The starting design was a 76-residue minibinder that laid two helices against odorant-binding protein 17 from Panheteroptera. All that is said here about structures and binding comes from computation, not measurement.

Target sequence: MAPTYVFAVVLVLCTALPKINGYKEELKKTIASCQDGREVTDDEIEEFVKPLIPQTQEEKCLMACVFRTFNVISDGTFDKRIALAVSKDLLKSDPEKVKKITAVIDHCGDDIPKKMGNDCDLAFEIMQCYVKWEKEVGMI

Starting design: PPSPQEQMIETLIPATTIKINQIKEIIEMLKEKLEEDDDDEEDKDDRKYLIEHLQIQLKQYEPLLPMLEEELKQLQ

Folding the sequences together gives this model.
């Protein structure tokens, strides 16, 4: 149905990286690796294109796996400094987007629960917060 | 056929190996970016912070592989 949250996050990161080859390649490898425990068909990916928020536990956990690999999530917590470092490197060529994503991550560092016992639920909270504030600051 | 425990460990070993290699590759990519040009000092500091945390994560993953291999030996 909807673009997986994975698909939406991947597209944002990938489209922000046309000039940052190393990050794009590592992100693609990470997504492929994180799908090991569950096969996601091409039809499911296309069906998930429309909504921005993950709809299934599998989508949430795939996003958590990606976040864990880049250490954005660690031990049930969101590290906004790492999230900012990754985002700044991804968006380096676009200072307006760097300014906007900095504001998004600042707000989300305050808004996201400080500790959650389930990384999949934390990834869901992160992406809900990102979508909310990206809309507020005019990135989407 | 292998027991469910053996099958699980046989799956975890390659998955753990892949994760270790991915973290190493991300660290190497970030180190290469540190050597590039004109980034301001704040961005370089943030990248060093990320590298440090990925190295900690790697240290958590690396011992799992020999532990899984030893456990598999004991089940076989």

On the binder's first helix, I26, M29, L30 and K33 packed against a patch formed by the target's G22, Y23, E26 and F70, while K19, Q22 and E25 added polar contacts. On the second helix, Y49, L50 and H53 gathered around the target's I82, and L54 rested on its F70. Acidic binder residues in the connecting loop and early in the second helix paired with the target's R81, K88 and K92.

The first candidate carried E42D, near the beginning of the second helix, where the glutamate had formed a salt bridge with the target's K88. With this substitution, the binder was predicted to bind less strongly. No reliable bound arrangement emerged. Aspartate keeps the charge but is one carbon shorter, so it may have fallen short of the lysine.

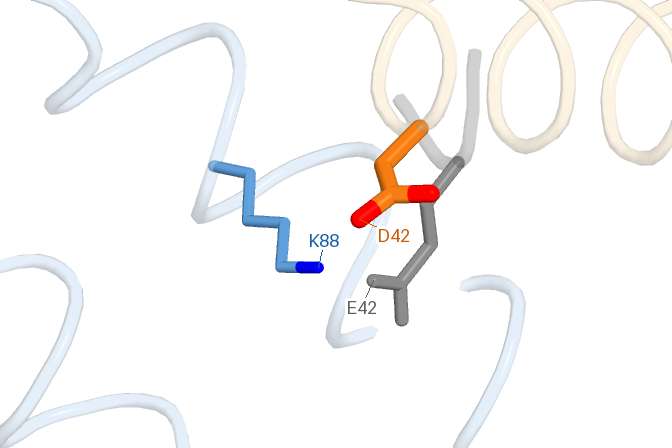
E42D overlaid on the earlier pose, with the old side chain in gray, the new one in orange and the target's K88 in blue. In every panel, a dashed line is a polar contact in that particular model; the description keeps to bonds found in a majority of the models.

The next candidate combined D46R and L50V. D46 had paired with the target's R81 and K88 and packed against its A85, while L50 had leaned on its I82. This variant's affinity was estimated to be far below that of the starting design, and its placement was uncertain. Arginine would face two positive charges, and valine would fill less space, so either could have been responsible.

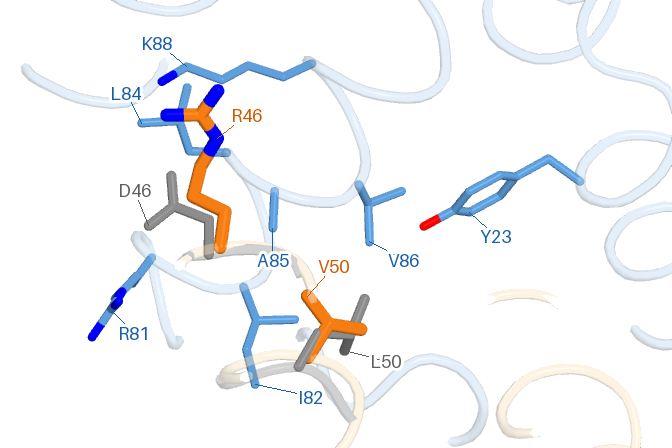
D46R and L50V overlaid on the earlier pose, near the target's R81, I82, A85 and K88.

M29T and K33W altered the first helix, where both original residues had packed against the target's Y23, and M29 against its G22 as well. Together, they appeared to disfavor predicted binding heavily, leaving no dependable model of the complex. Threonine lacks methionine's reach, and tryptophan may have been too bulky for the space beside the tyrosine.

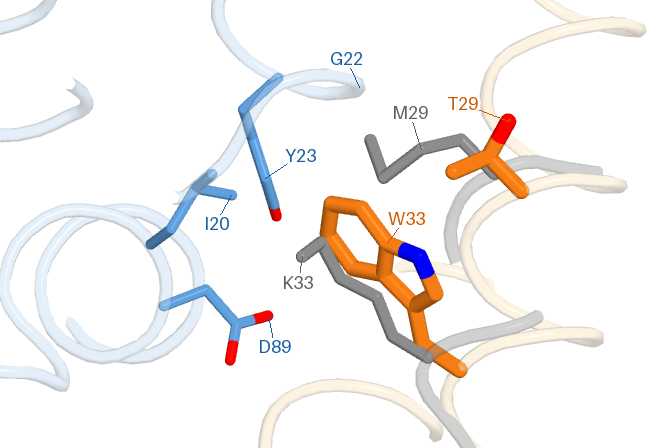
M29T and K33W overlaid on the earlier pose, near the target's G22, Y23 and D89.

Another candidate paired P1N, at a terminus without lasting target contact, with R47Q on the second helix. R47 had formed a salt bridge with the target's D89 but also lay near its positively charged K92. So modified, the binder was expected to bind more strongly, and it became the working design.

N1 remained free, and Q47 only grazed the target's Y23 and D89. The binder's K33 now paired with D89, although it too lay near K92, and M29 gained packing against the target's E26. Removing the arginine may have freed D89 for a better-placed partner, but the two substitutions were not separated.

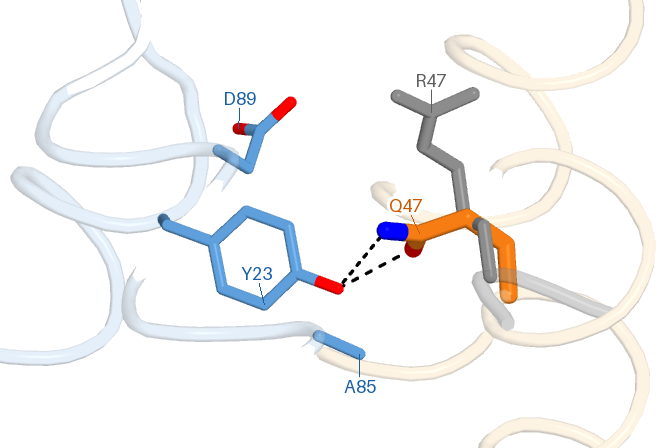
R47Q beside the target's Y23, A85 and D89.

K19A and D46N came next. The binder's K19 had donated a hydrogen bond to the target's T69, and D46 had held a salt bridge with its R81. The estimated affinity fell well below that of the working design, and the binder could not be placed with confidence. Alanine cannot make that hydrogen bond and asparagine has no charge, so two polar anchors were probably weakened at once.

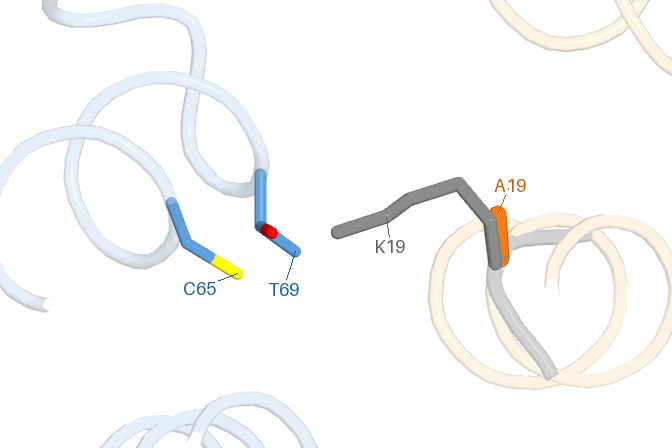
K19A overlaid on the earlier pose, near the target's C65 and T69.

I26V trimmed a first-helix residue that had packed against the target's E26 and F70. Taken on its own, it appeared to disfavor binding sharply in the prediction, which offered no trustworthy pose. Valine is just one methylene group smaller, which suggests that this spot needed to be filled closely.

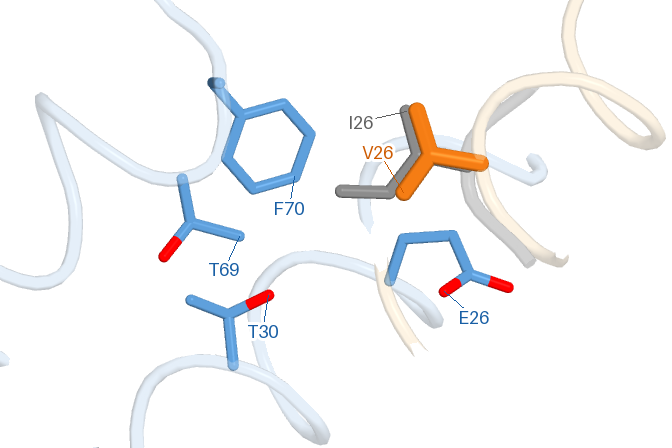
I26V overlaid on the earlier pose, near the target's E26, T30, T69 and F70.

The following candidate carried Q22E, K33R and L54N. Q22 had hydrogen-bonded to the target's S33, K33 had met its Y23 and D89 near K92, and L54 had packed on its F70. With these changes, the binder was predicted to bind much less strongly, and its position was unresolved. A polar asparagine against an aromatic ring was one plausible cost, and the loss of glutamine's hydrogen-bond donor another.

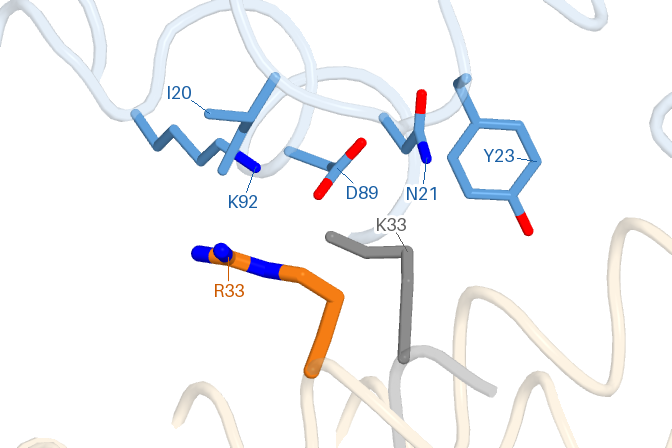
K33R near the target's Y23, D89 and K92.

M8R changed an early first-helix residue that had made no steady contact with the target. The variant's affinity was estimated to be higher than that of the working design, so M8R was carried forward. The arginine also stayed clear of the target, and the contacts did not explain the gain.

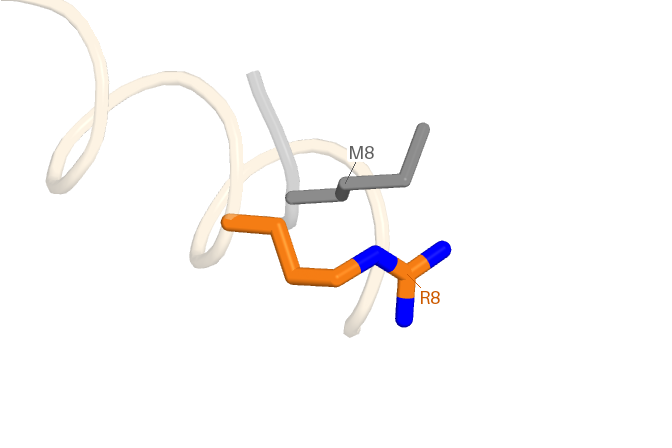
M8R, with no target residue close enough to be drawn.

Y61K replaced a second-helix tyrosine that likewise had no lasting partner on the target. By itself, it appeared to favor predicted binding, and it joined the working design. The lysine made no stable contact either. Lysine suits an exposed helix, but any benefit of that kind is a guess.

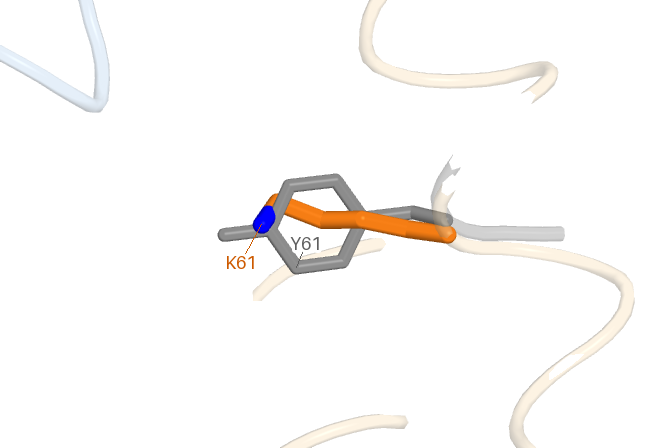
Y61K, with no target residue within the view.

L30R put a charged side chain on the first helix where leucine had packed against the target's Y23. Edited this way, the binder was expected to bind far less strongly. No convincing pose was found. In these surroundings, arginine may have given up leucine's packing without settling against a compensating charge.

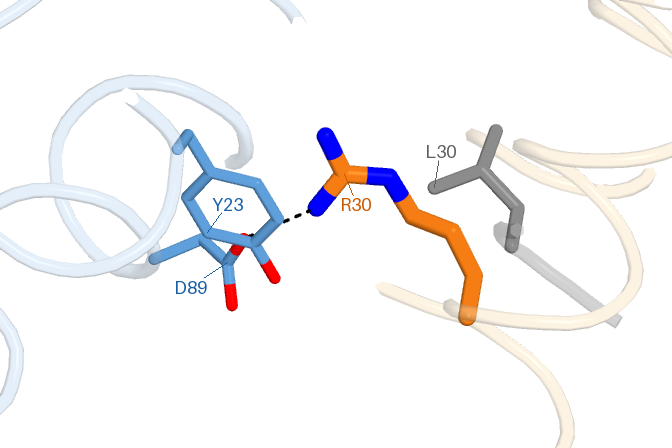
L30R near the target's Y23 and D89.

L30R was then tried alongside K44R and L50F. L30 had rested on the target's Y23, K44 had lacked a steady partner, and L50 by now packed against both Y23 and I82 of the target. This variant's estimated affinity was higher than that of the working design, and all three substitutions were kept.

R30 still packed on Y23 and added salt bridges with the target's E26 and D89. F50 spread across the target's F70, I82 and V86, while R44 made no steady contact. The binder's K19 also gained a hydrogen bond to the target's S33, and E25 no longer lay near the like-charged target E26. Since L30R alone had fared poorly, its effect evidently depended on its companions. Perhaps phenylalanine, in shifting the packing from Y23 toward F70 and V86, made room for arginine to reach both acids, though K44R could also have contributed.

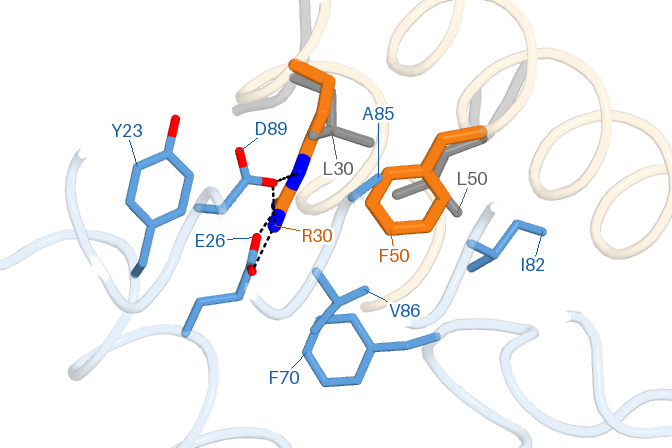
L30R and L50F among the target's Y23, E26, F70, I82, V86 and D89.

I18Q altered a first-helix residue that had only brushed the target's S33. In isolation, it appeared to disfavor modelled binding strongly, and no reliable complex emerged. So light a contact hardly explained the loss, though isoleucine may have supported the binder's own fold.

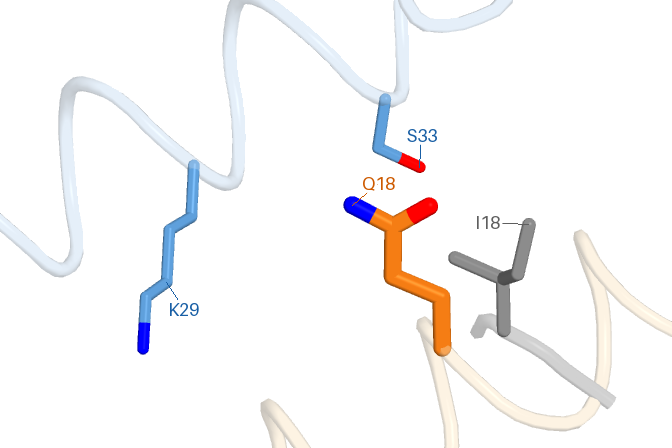
I18Q near the target's K29 and S33.

T11K and P63I changed one residue in each helix, neither in steady contact with the target. With both, the binder was predicted to bind much more weakly and had no well-defined placement. The contacts offered no reason, although replacing a proline within a helix could alter the binder's shape.

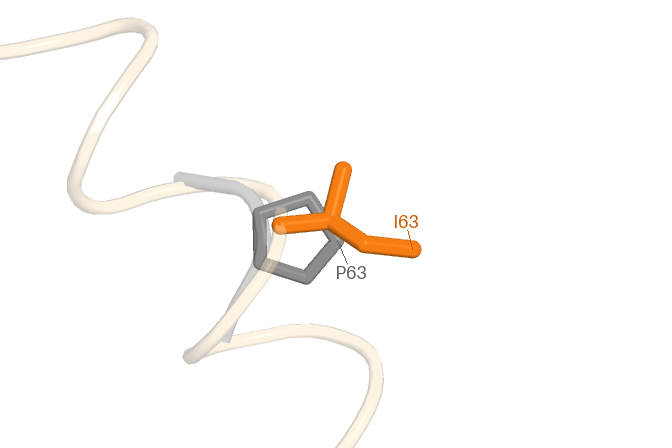
P63I overlaid on the earlier pose, with no target residue near enough to show.

Q5E added a negative charge near the start of the first helix, where glutamine had no regular target contact. The variant's affinity was estimated to be close to that of the working design, and the substitution was not kept. Glutamate also stayed off the interface, consistent with a tolerant position.

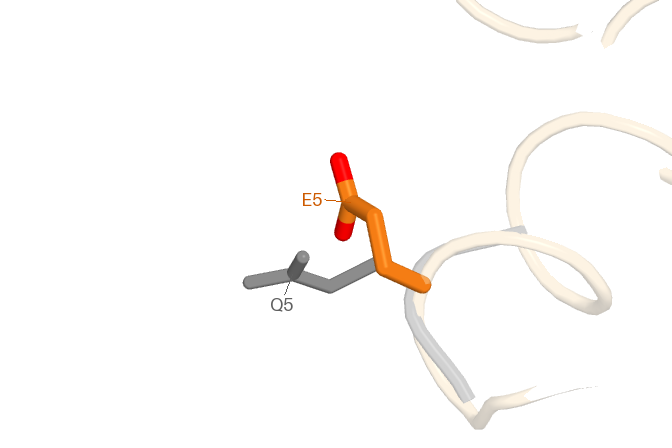
Q5E, with no target residue close enough to appear.

Q47R and K59A were tried together on the second helix. Q47 by this stage hydrogen-bonded to the target's D89, while K59 had no steady partner. The pair appeared to disfavor predicted binding greatly, and the pose became uncertain. With the binder's R30 and K33 already at D89, a third positive charge may have crowded the site.

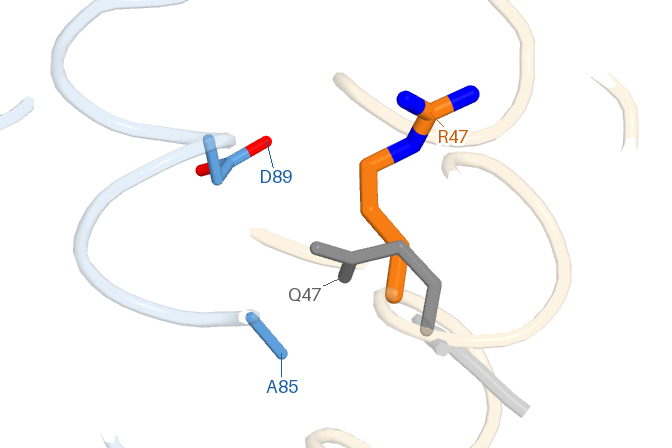
Q47R near the target's A85 and D89.

Another candidate combined Q47R with E32K in the first helix and D40S in the loop. Of the original residues, only Q47 had a steady contact, its hydrogen bond to the target's D89. This binder was expected to bind far less strongly, and it lacked a credible pose. The shared substitution made Q47R the natural suspect, especially with E32K and D40S also making the binder more positive, but it was never tested alone.

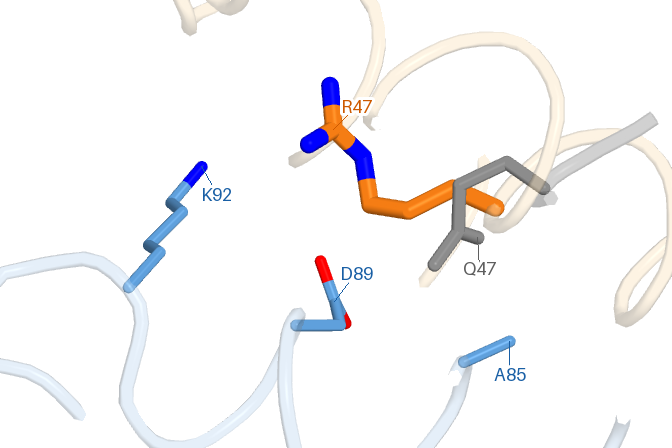
Q47R near the target's A85, D89 and K92.

N21D changed a first-helix residue that had not engaged the target. Its estimated affinity was about level with that of the working design, which stayed as it was. Aspartate resembles asparagine in size and likewise found no partner, so the charge probably mattered little here.

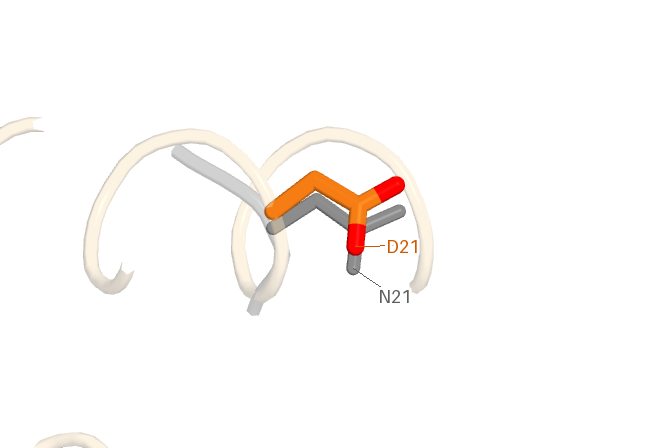
N21D, with no target residue in drawing range.

E25K, I26L and D45N formed the next candidate. E25 had paired with the target's K29, I26 had packed against its E26 and F70, and the backbone of D45 had hydrogen-bonded to its R81. As a group, they appeared to disfavor modelled binding severely, with no dependable placement. E25K would turn an attraction into a repulsion, and leucine branches differently from isoleucine, so more than one cause was plausible.

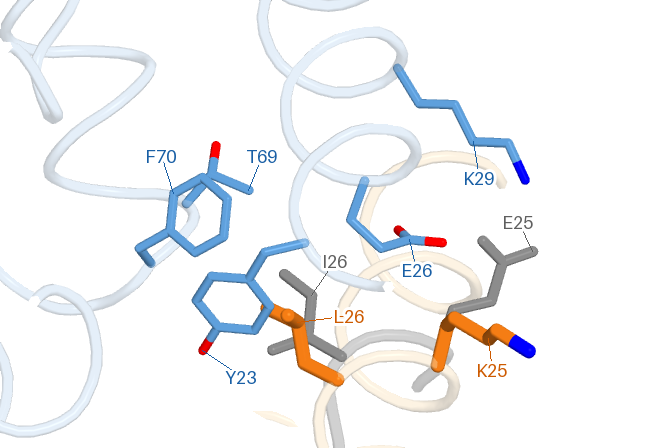
E25K and I26L near the target's E26, K29, T69 and F70.

I26L was also combined with Y49M and Q57Y. Besides the packing of I26 on the target's E26 and F70, Y49 had hydrogen-bonded to its D79 and lain against D79, R81 and I82, while Q57 had hydrogen-bonded to its R68 backbone and N71. With these substitutions, the binder was predicted to bind far less strongly, and its pose was unsettled. Methionine lacks tyrosine's ring and hydroxyl, and tyrosine would struggle to copy glutamine's two bonds, so I26L could not be singled out.

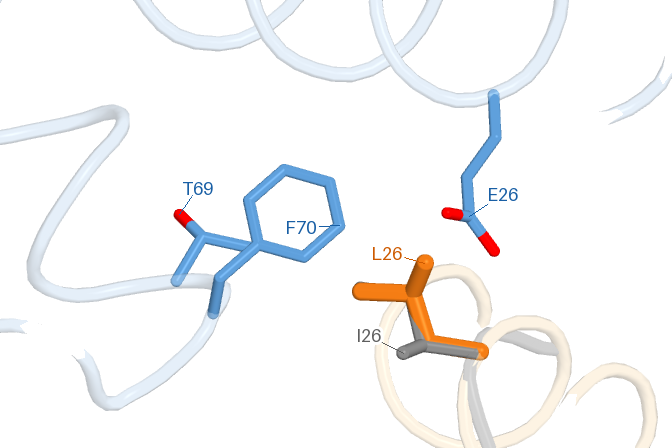
I26L overlaid on the earlier pose, near the target's E26, T69 and F70.

The best design overall therefore carried P1N, M8R, L30R, K44R, R47Q, L50F and Y61K. Its predicted binding was far better than that of the starting design, and its interface was modelled with confidence.

Final design: NPSPQEQRIETLIPATTIKINQIKEIIEMRKEKLEEDDDDEEDRDDQKYFIEHLQIQLKQKEPLLPMLEEELKQLQ

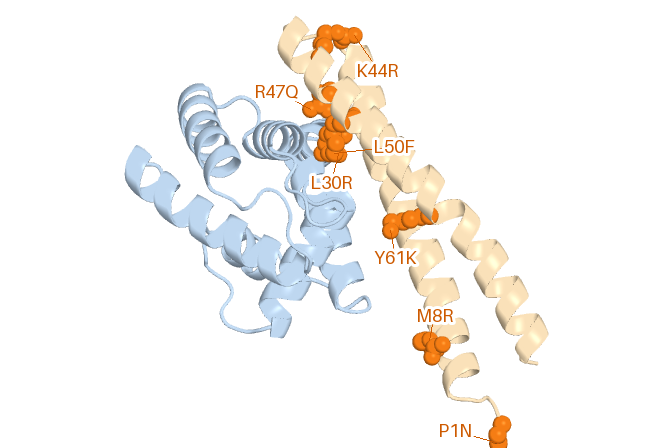
The final complex, with the target in pale blue, the binder in pale orange and the side chains that differ from the start as orange spheres.

For this target, the predictions favored a closely fitted nonpolar center. Binder position 26 did best as isoleucine against the target's F70, with F50 spanning its F70, I82 and V86. The binder's M29 covered the target's G22 and Y23, and Y49, H53 and L54 completed the packing around its I82 and F70.

Around that center, they favored matched charges: the binder's E25 opposite the target's K29, D46 opposite R81, D43 opposite K88, and E36 opposite the target's K19. The target's D89 was best served by the binder's R30 and K33 with a neutral Q47, and R30 was favored only in the company of F50 and R44. Hydrogen bonds from the binder's K19, Q22, Y49 and Q57 secured the edges.

The predictions argued against shortening I26 or E42 and, less directly because those substitutions came in groups, against removing the acid at 46, making position 54 polar or restoring arginine at 47. They also cautioned against treating residues with little or no target contact as free to change, since substitutions there raised, lowered or left unchanged the computed affinity.